Our target is a bacterial KTSC domain-containing protein, or possibly one domain of it. The site combines a small sheet near the N terminus, one face of a helix, and the adjoining loops.

The target sequence is: MTIEWINVRSSAIRKIGYDSSSSRMYIDFEDSDPYYTYCGVPQDVFSAFVTAQSVGSHYHQYIKDRYDC

The binder is a nanobody, which starts as: QVQLVETGGGLVQAGGSLRLSCAASGRTISSYVLAWFRQAPGTEREFVALIIISVVIRYADSVKGRFVISRDNDKNMAYLQMNSLKSEDTAIYYCGAMERAADRPLTEQETYQYWGQGTQVTVSS

Predicted starting complex, target first:
């Protein structure tokens, strides 16, 4: 057991998963299948993301293209 | 659809410890935001602590270093370990839950969908 998922209120993102032992993050986009994997994501980056005022805006500004495996 | 029941409140001497439990039923809450709030007479219900999955934890400044929030997903439970209790911690403690995070202030009581009935904690000097 390693991935923990949190549901989010976003038009583009359904849920976000995190595996703290590997620093891997997973994003389940509303219109996409399967989920996308991100690597080297520190806990504080994940925390800021899932508590952001707008998860979608936060993704584009701080996450997109920055944690590719 | 989700019911929350707090237990573990009571009377305790200043400097003592108490552990509150929040039992959820109806649905599994492992992916929910879980929080503890408290309300003393004549005050608004105030944020104490929140937990999202096992890694995102926040505390009110007044309880940092003394209180520990946790969860046990196998038992569908949340907990609040309260140490070094002070008279100012006297309040009714409420467990709150919200199915979906983001786009809302998580430290505001209006954000949460489900509440327990509360459990009284009284700290005597």
């Amino acid at each position: 057991m390693t991935i923990e998922w949190i549901n989010v209120r976003s038009s583009a993102i359904r849920k976000i998963g995190y595996d703290s032992s590997s620093s891997r993050m997973y994003i389940d986009f509303e219109d996409s299948d399967p989920y996308y994997t991100y690597c080297g994501v520190p806990q504080d980056v994940f925390s800021a993301f899932v508590t952001a005022q707008s998860v979608g805006s936060h993704y584009h500004q701080y996450i997109k293209d920055r944690y590719d495996c | 659809q989700v019911q929350l029941v707090e237990t573990g409140g009571g009377l305790v001497q200043a400097g003592g410890s108490l552990r509150l439990s929040c039992a959820a039923s109806g649905r599994t809450i492992s992916s929910y935001v879980l929080a503890w709030f408290r309300q003393a007479p004549g005050t608004e219900r105030e944020f104490v602590a929140l937990i999202i999955i096992s890694v995102v934890i926040r505390y009110a400044d007044s309880v940092k270093g003394r209180f520990v929030i946790s969860r046990d997903n196998d038992k569908n439970m949340a907990y609040l370990q309260m140490n070094s209790l002070k008279s100012e911690d006297t309040a009714i403690y409420y467990c709150g839950a919200m199915e979906r995070a983001a786009d809302r202030p998580l430290t505001e009581q209006e954000t949460y969908q489900y509440w327990g009935q509360g459990t009284q904690v009284t700290v005597s000097s």

Every structure here is computed, so take each effect on binding as a prediction rather than a measurement. Numbering is sequential along each chain, without an antibody scheme.

At the start, the nanobody's CDR2 lies against target E4 and I6 and the helix from Q43 to T51. CDR1 reaches target N7, while CDR3 runs along target I6 to R9 and meets the loop around Q53. Each mutant is built on, and compared with, the best nanobody so far: the incumbent.

We begin with I53K+V55Y, which is predicted to diminish binding sharply. In the incumbent, these CDR2 residues share target F46, with I53 also touching E4 and binder V55 touching Q43. The mutant has no reliable pose, so we can only infer that charge or bulk suits this patch poorly.

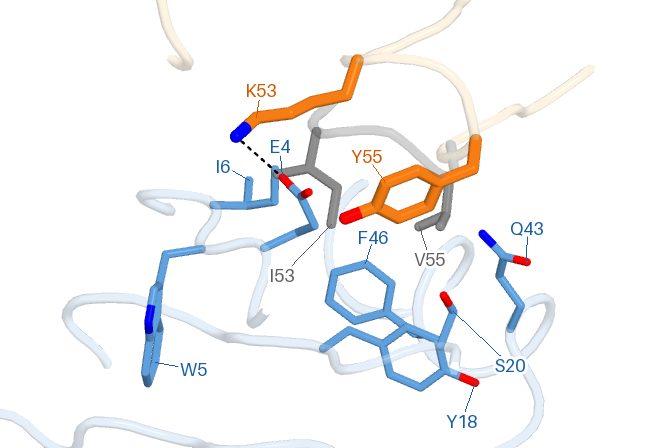
I53K+V55Y near target E4, Q43 and F46, with old side chains gray, new ones orange and target residues blue. These views use one predicted model apiece and draw its polar contacts as dashes; the text counts only contacts that most of the models share.

S31L+I53P also comes out far behind, and its placement is uncertain. Leucine lacks the hydroxyl that S31 offers target N7, while proline constrains the backbone where I53 meets target E4 and F46. Either could be responsible.

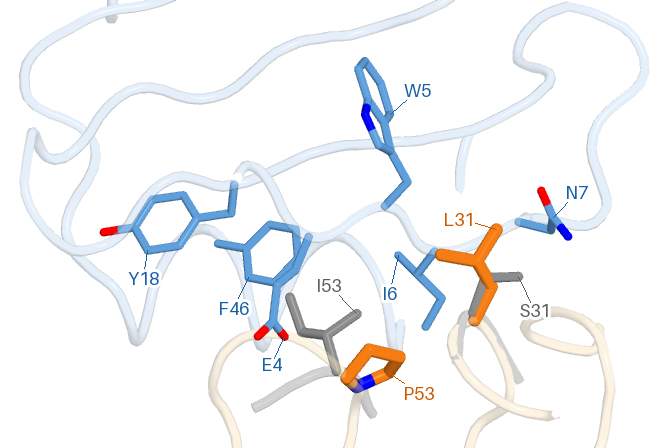
S31L+I53P beside target E4, N7 and F46.

Y32I+V56T ranks about level with the incumbent. Binder position 32 only grazes target I6 either way. Threonine gives up valine's packing against target F46 but hydrogen-bonds to S47 and touches V50, plausibly an even trade. We keep the starting design.

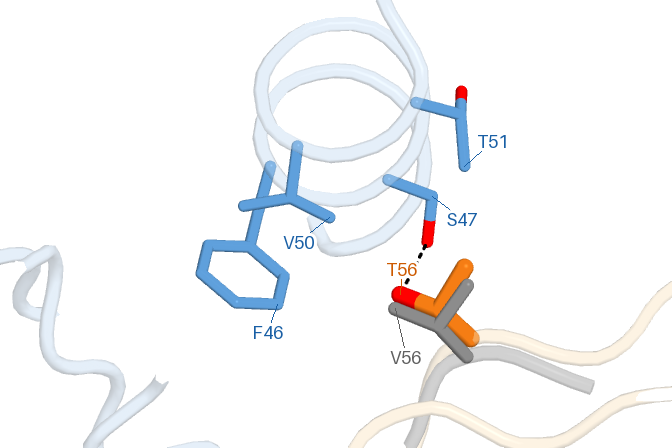
V56T with target F46, S47 and V50.

With E99R+R100F, the prediction hardly moves. Phenylalanine rests on target I6 and V8, where arginine lay along N7 to R9. Any hydrophobic gain may be offset, since binder R99 brings positive charge near target R9 and binder A101 loses its backbone hydrogen bonds.

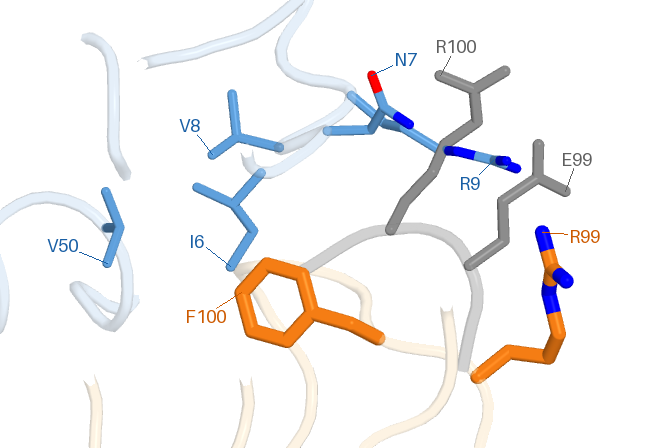
E99R+R100F alongside target I6, V8 and R9.

S31K+A101R is expected to hurt badly. Binder A101 normally sits against target I6, its backbone paired with N7 and R9, and S31 also bonds to N7. Long, charged side chains may be hard to fit here, though there is no dependable pose to check.

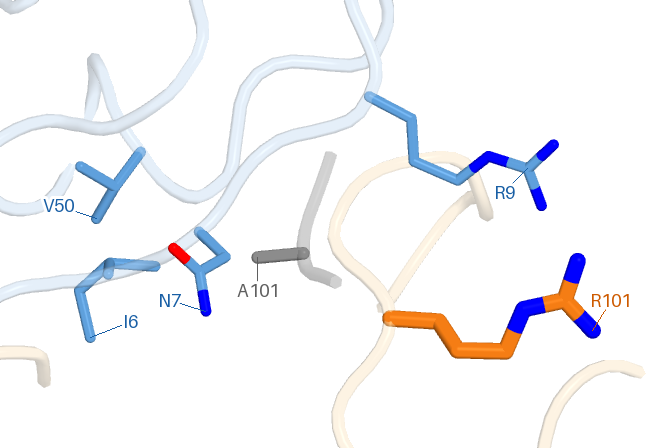
A101R among target I6, N7, R9 and V50.

R100Q+D103N makes little predicted difference. Glutamine keeps arginine's contact with target N7 but not V8 or R9, and binder position 103 goes from a backbone hydrogen bond with target Q53 to simple packing. The arginine's reach seems dispensable.

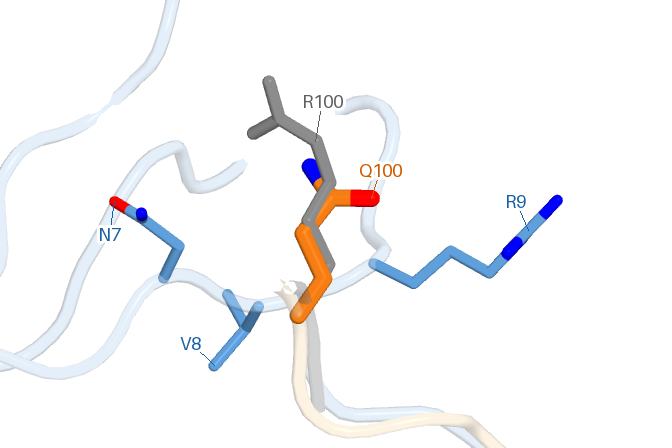
R100Q next to target N7, V8 and R9.

S31I+A101L ends in a near tie and is set aside. Leucine extends beyond target I6 to V8 and V50 with the backbone pairing intact, and binder Y32 settles against the strand. However, position 31 loses its bond to target N7, and binder R100 leaves V8 and R9. Gains and losses may cancel.

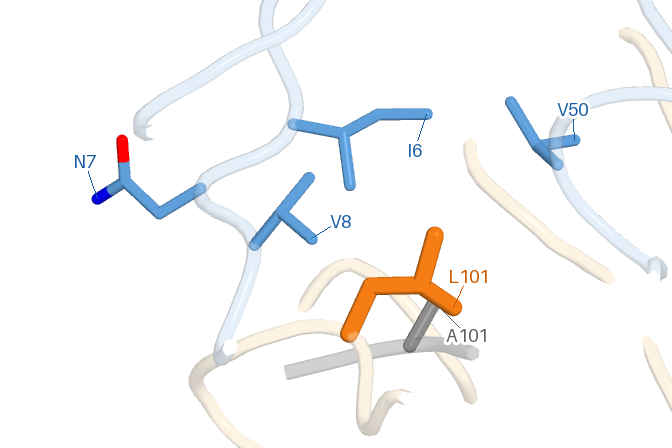
A101L facing target I6, V8 and V50.

S31N+R100P ranks far worse, with no convincing placement. Both original residues contact target N7. Proline might distort CDR3 just before the backbone pairing at A101, but we cannot separate its effect from the asparagine's.

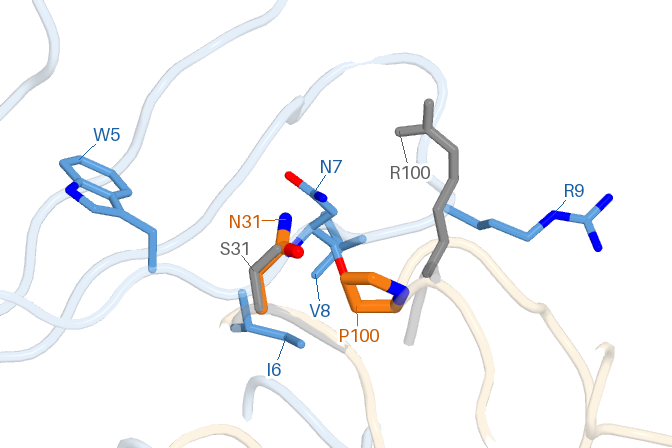
S31N+R100P laid onto the earlier design's pose, near target W5 through R9.

R100G+A102G is predicted to boost binding greatly, and becomes the incumbent. R100 lay along target N7 to R9 and A102 against target V55; the glycines only brush those residues, while binder I52 gains target V50. Contacts alone explain little here. Perhaps glycine's small size and backbone freedom let the loop settle with less strain.

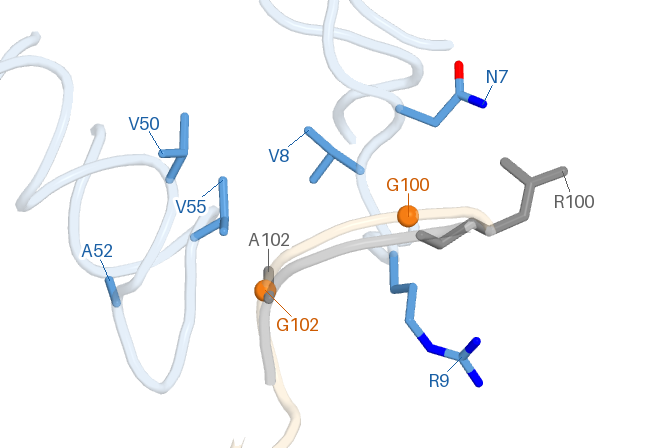
R100G+A102G with target N7, R9, V50 and V55.

On this new background, Y32I+I52L falls far behind and yields no trustworthy pose. Y32 only skims the target, whereas I52 bridges target I6 and V50. Since Y32I was tolerated in an earlier pair, suspicion falls on leucine, which is hydrophobic like isoleucine but branches differently.

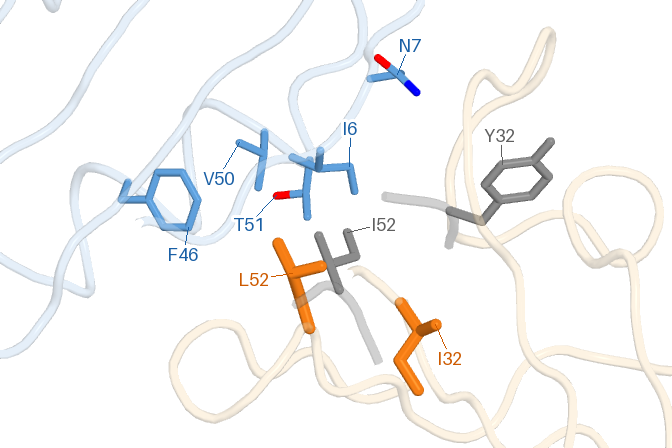
Y32I+I52L near target I6, N7 and V50.

For I52W+R104Q, we see a steep drop in predicted binding. Glutamine removes a like charge beside target R9, which ought to be welcome, but tryptophan may be too large for I52's place between target I6 and V50. The modelled complex is too uncertain to confirm this.

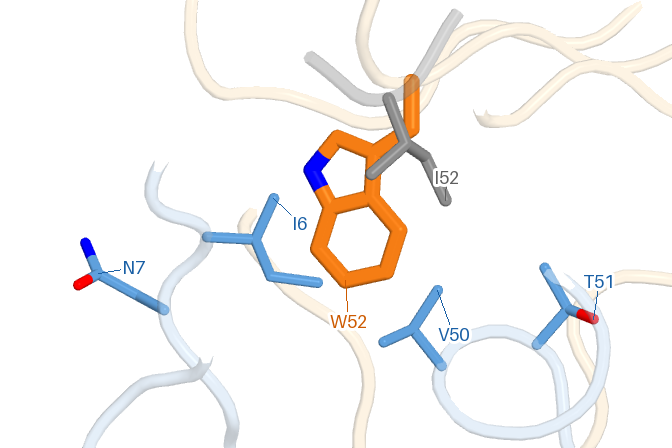
I52W beside target I6, V50 and T51.

S30M+Y32I ranks worse. Before and after, binder position 30 scarcely reaches target W5, and 32 scarcely reaches I6 and N7. The cost may be indirect: although binder S31 gains a backbone bond, I53 loses target I6 and D103 loses its backbone pairing with target Q53.

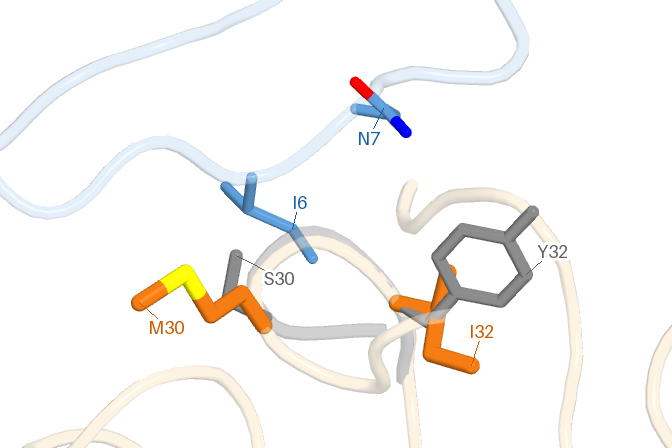
S30M+Y32I with target I6 and N7.

A101I+R104Q comes out ahead in the prediction, and both mutations are carried forward. Where alanine's packing stopped at target I6, isoleucine also reaches target V8, V50 and V55, keeping the backbone bonds to N7 and R9. Glutamine removes the positive charge near target R9. Fuller hydrophobic packing and reduced repulsion could both contribute.

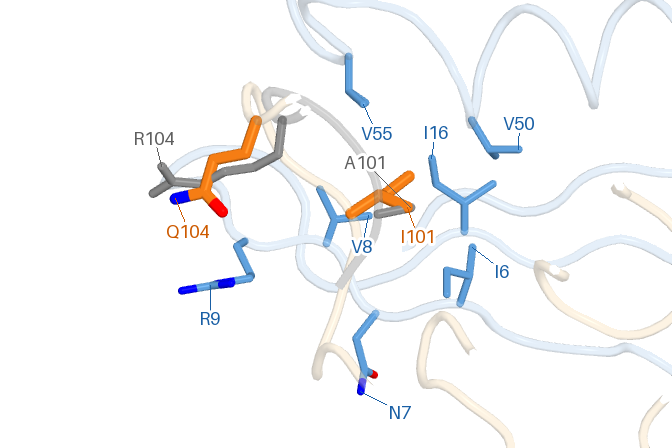
A101I+R104Q among target I6, V8, R9, V50 and V55.

M98W+G100E is expected to hurt. Tryptophan loses methionine's faint contact with target R9, while glutamate presses against N7 and R9, which glycine only grazed. Meanwhile binder S31 loses its bonds to the backbone of target W5 and N7, and I52 leaves target V50. Added bulk may be shifting the nanobody.

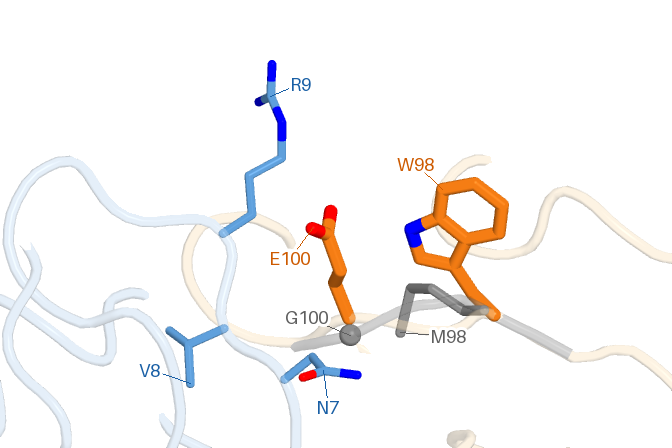
M98W+G100E alongside target N7, V8 and R9.

I53L+V56L ranks far worse. L53 keeps target E4 and F46 and adds I6, but L56 loses valine's contact with target V50. Binder I52 loses V50 too, and S31's strand bonds disappear. Side-chain shape in CDR2 appears to matter beyond hydrophobicity.

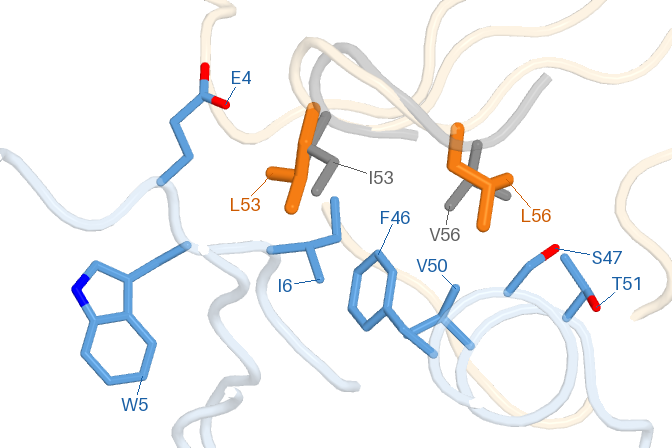
I53L+V56L against target E4, F46, S47 and V50.

G100E+I101M is predicted to diminish binding substantially. Glutamate forms a salt bridge with target R9, which glycine cannot. Methionine keeps the backbone pairing but, of isoleucine's hydrophobic partners, retains only target I6, and the same S31 and I52 contacts go again. The salt bridge apparently cannot make up for these losses.

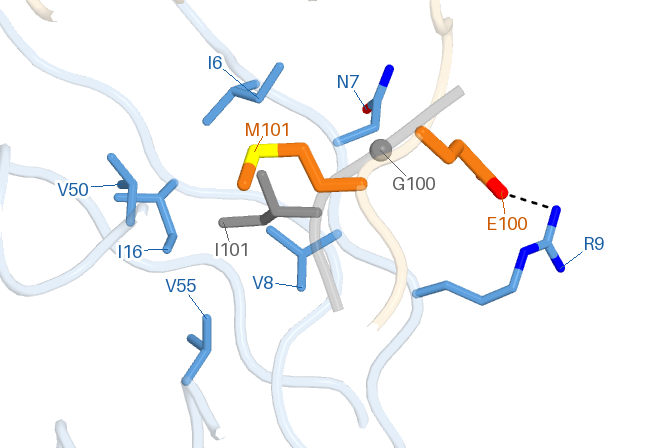
G100E+I101M near target I6, V8, R9 and V50.

Y32L+G102S comes out far behind. Leucine loses tyrosine's light touch on target I6 and N7, while serine leans on target R9, which glycine only brushed. New hydrogen bonds form in CDR3, yet binder S31 loses its strand bonds and I52 loses target V50. Position 102 may need glycine's flexibility, though Y32L could share the blame.

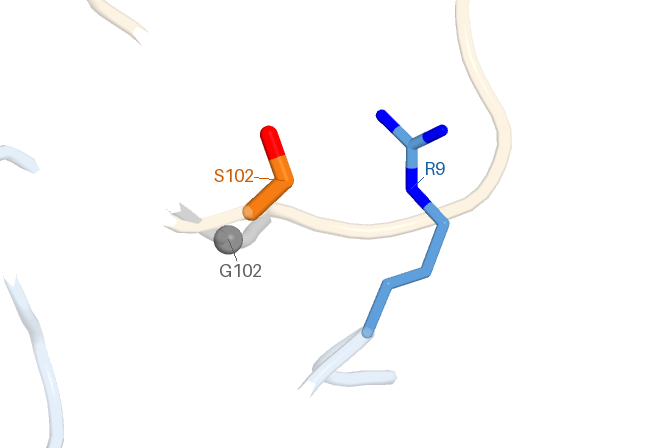
G102S beside target R9.

The prediction for R58G+L106Q is weaker binding. Glycine removes the hydrogen bond from R58 to target S47. Glutamine keeps leucine's contact with target T51 and bonds to the backbone of V50, but binder S31 and S54 lose hydrogen bonds to the strand, which may outweigh the new contacts.

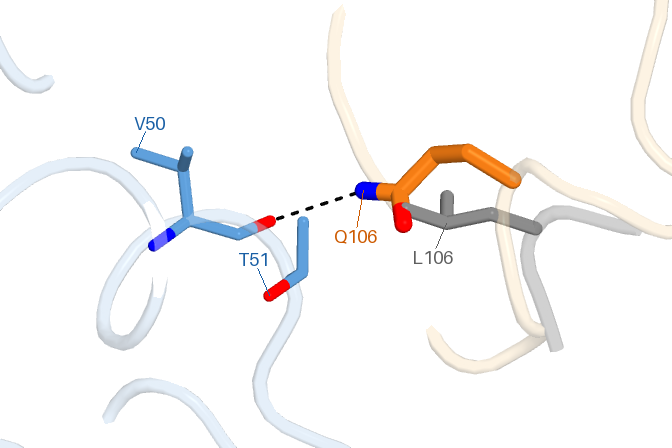
L106Q with target V50 and T51.

S31G+P105I is expected to help, and takes over as incumbent. Glycine gives up serine's bond to target W5 but keeps the backbone pairing with N7 and adds further bonding there. Isoleucine reaches target Q53, where proline made no lasting contact. Binder I53 and V55 also gain target Y18, and binder G102 pairs with the backbone of target V55. Neither mutation can take the credit alone.

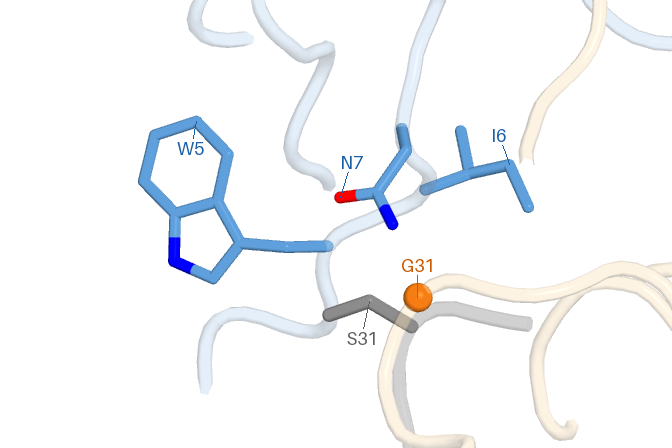
S31G next to target W5, I6 and N7.

That gives us the best design overall, S31G+R100G+A101I+A102G+R104Q+P105I, which ranks far better than the start and has a confidently predicted interface.

Its sequence is: QVQLVETGGGLVQAGGSLRLSCAASGRTISGYVLAWFRQAPGTEREFVALIIISVVIRYADSVKGRFVISRDNDKNMAYLQMNSLKSEDTAIYYCGAMEGIGDQILTEQETYQYWGQGTQVTVSS

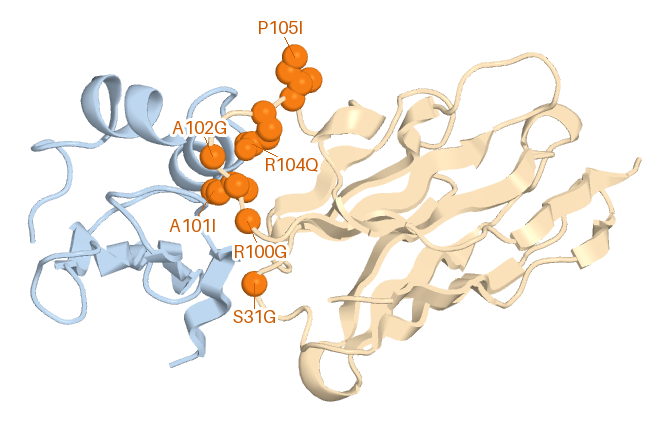
The whole final complex, with the target pale blue, the binder pale orange and side chains that differ from the start as orange spheres.

So what does this target want? Because the mutations came in pairs, single-position preferences remain inferences. The predictions favor a branched hydrophobic residue at binder position 101, with isoleucine the best supported, nestled among target I6, V8, V50 and V55 while its backbone pairs with N7 and R9. They favor glycine on either side, at 100 and 102, and at 31, all of which hydrogen-bond through the backbone. Further along CDR3, they favor neutral Q104 beside target R9, with I105 on target Q53 and L106 on target T51.

In CDR2, the predictions favor keeping the beta-branched I52, I53, V55 and V56 over the patch formed by target I6, Y18, F46 and V50, with binder S54 and R58 hydrogen-bonding to target E4 and S47 respectively. They argue against leucine swaps, large aromatics or charge in that hydrophobic cluster, proline at binder 53 or 100, glutamate at 100, and long flexible side chains at 101. An added contact, even a salt bridge, is not expected to help if it costs the bonds to the strand and the packing around target V50.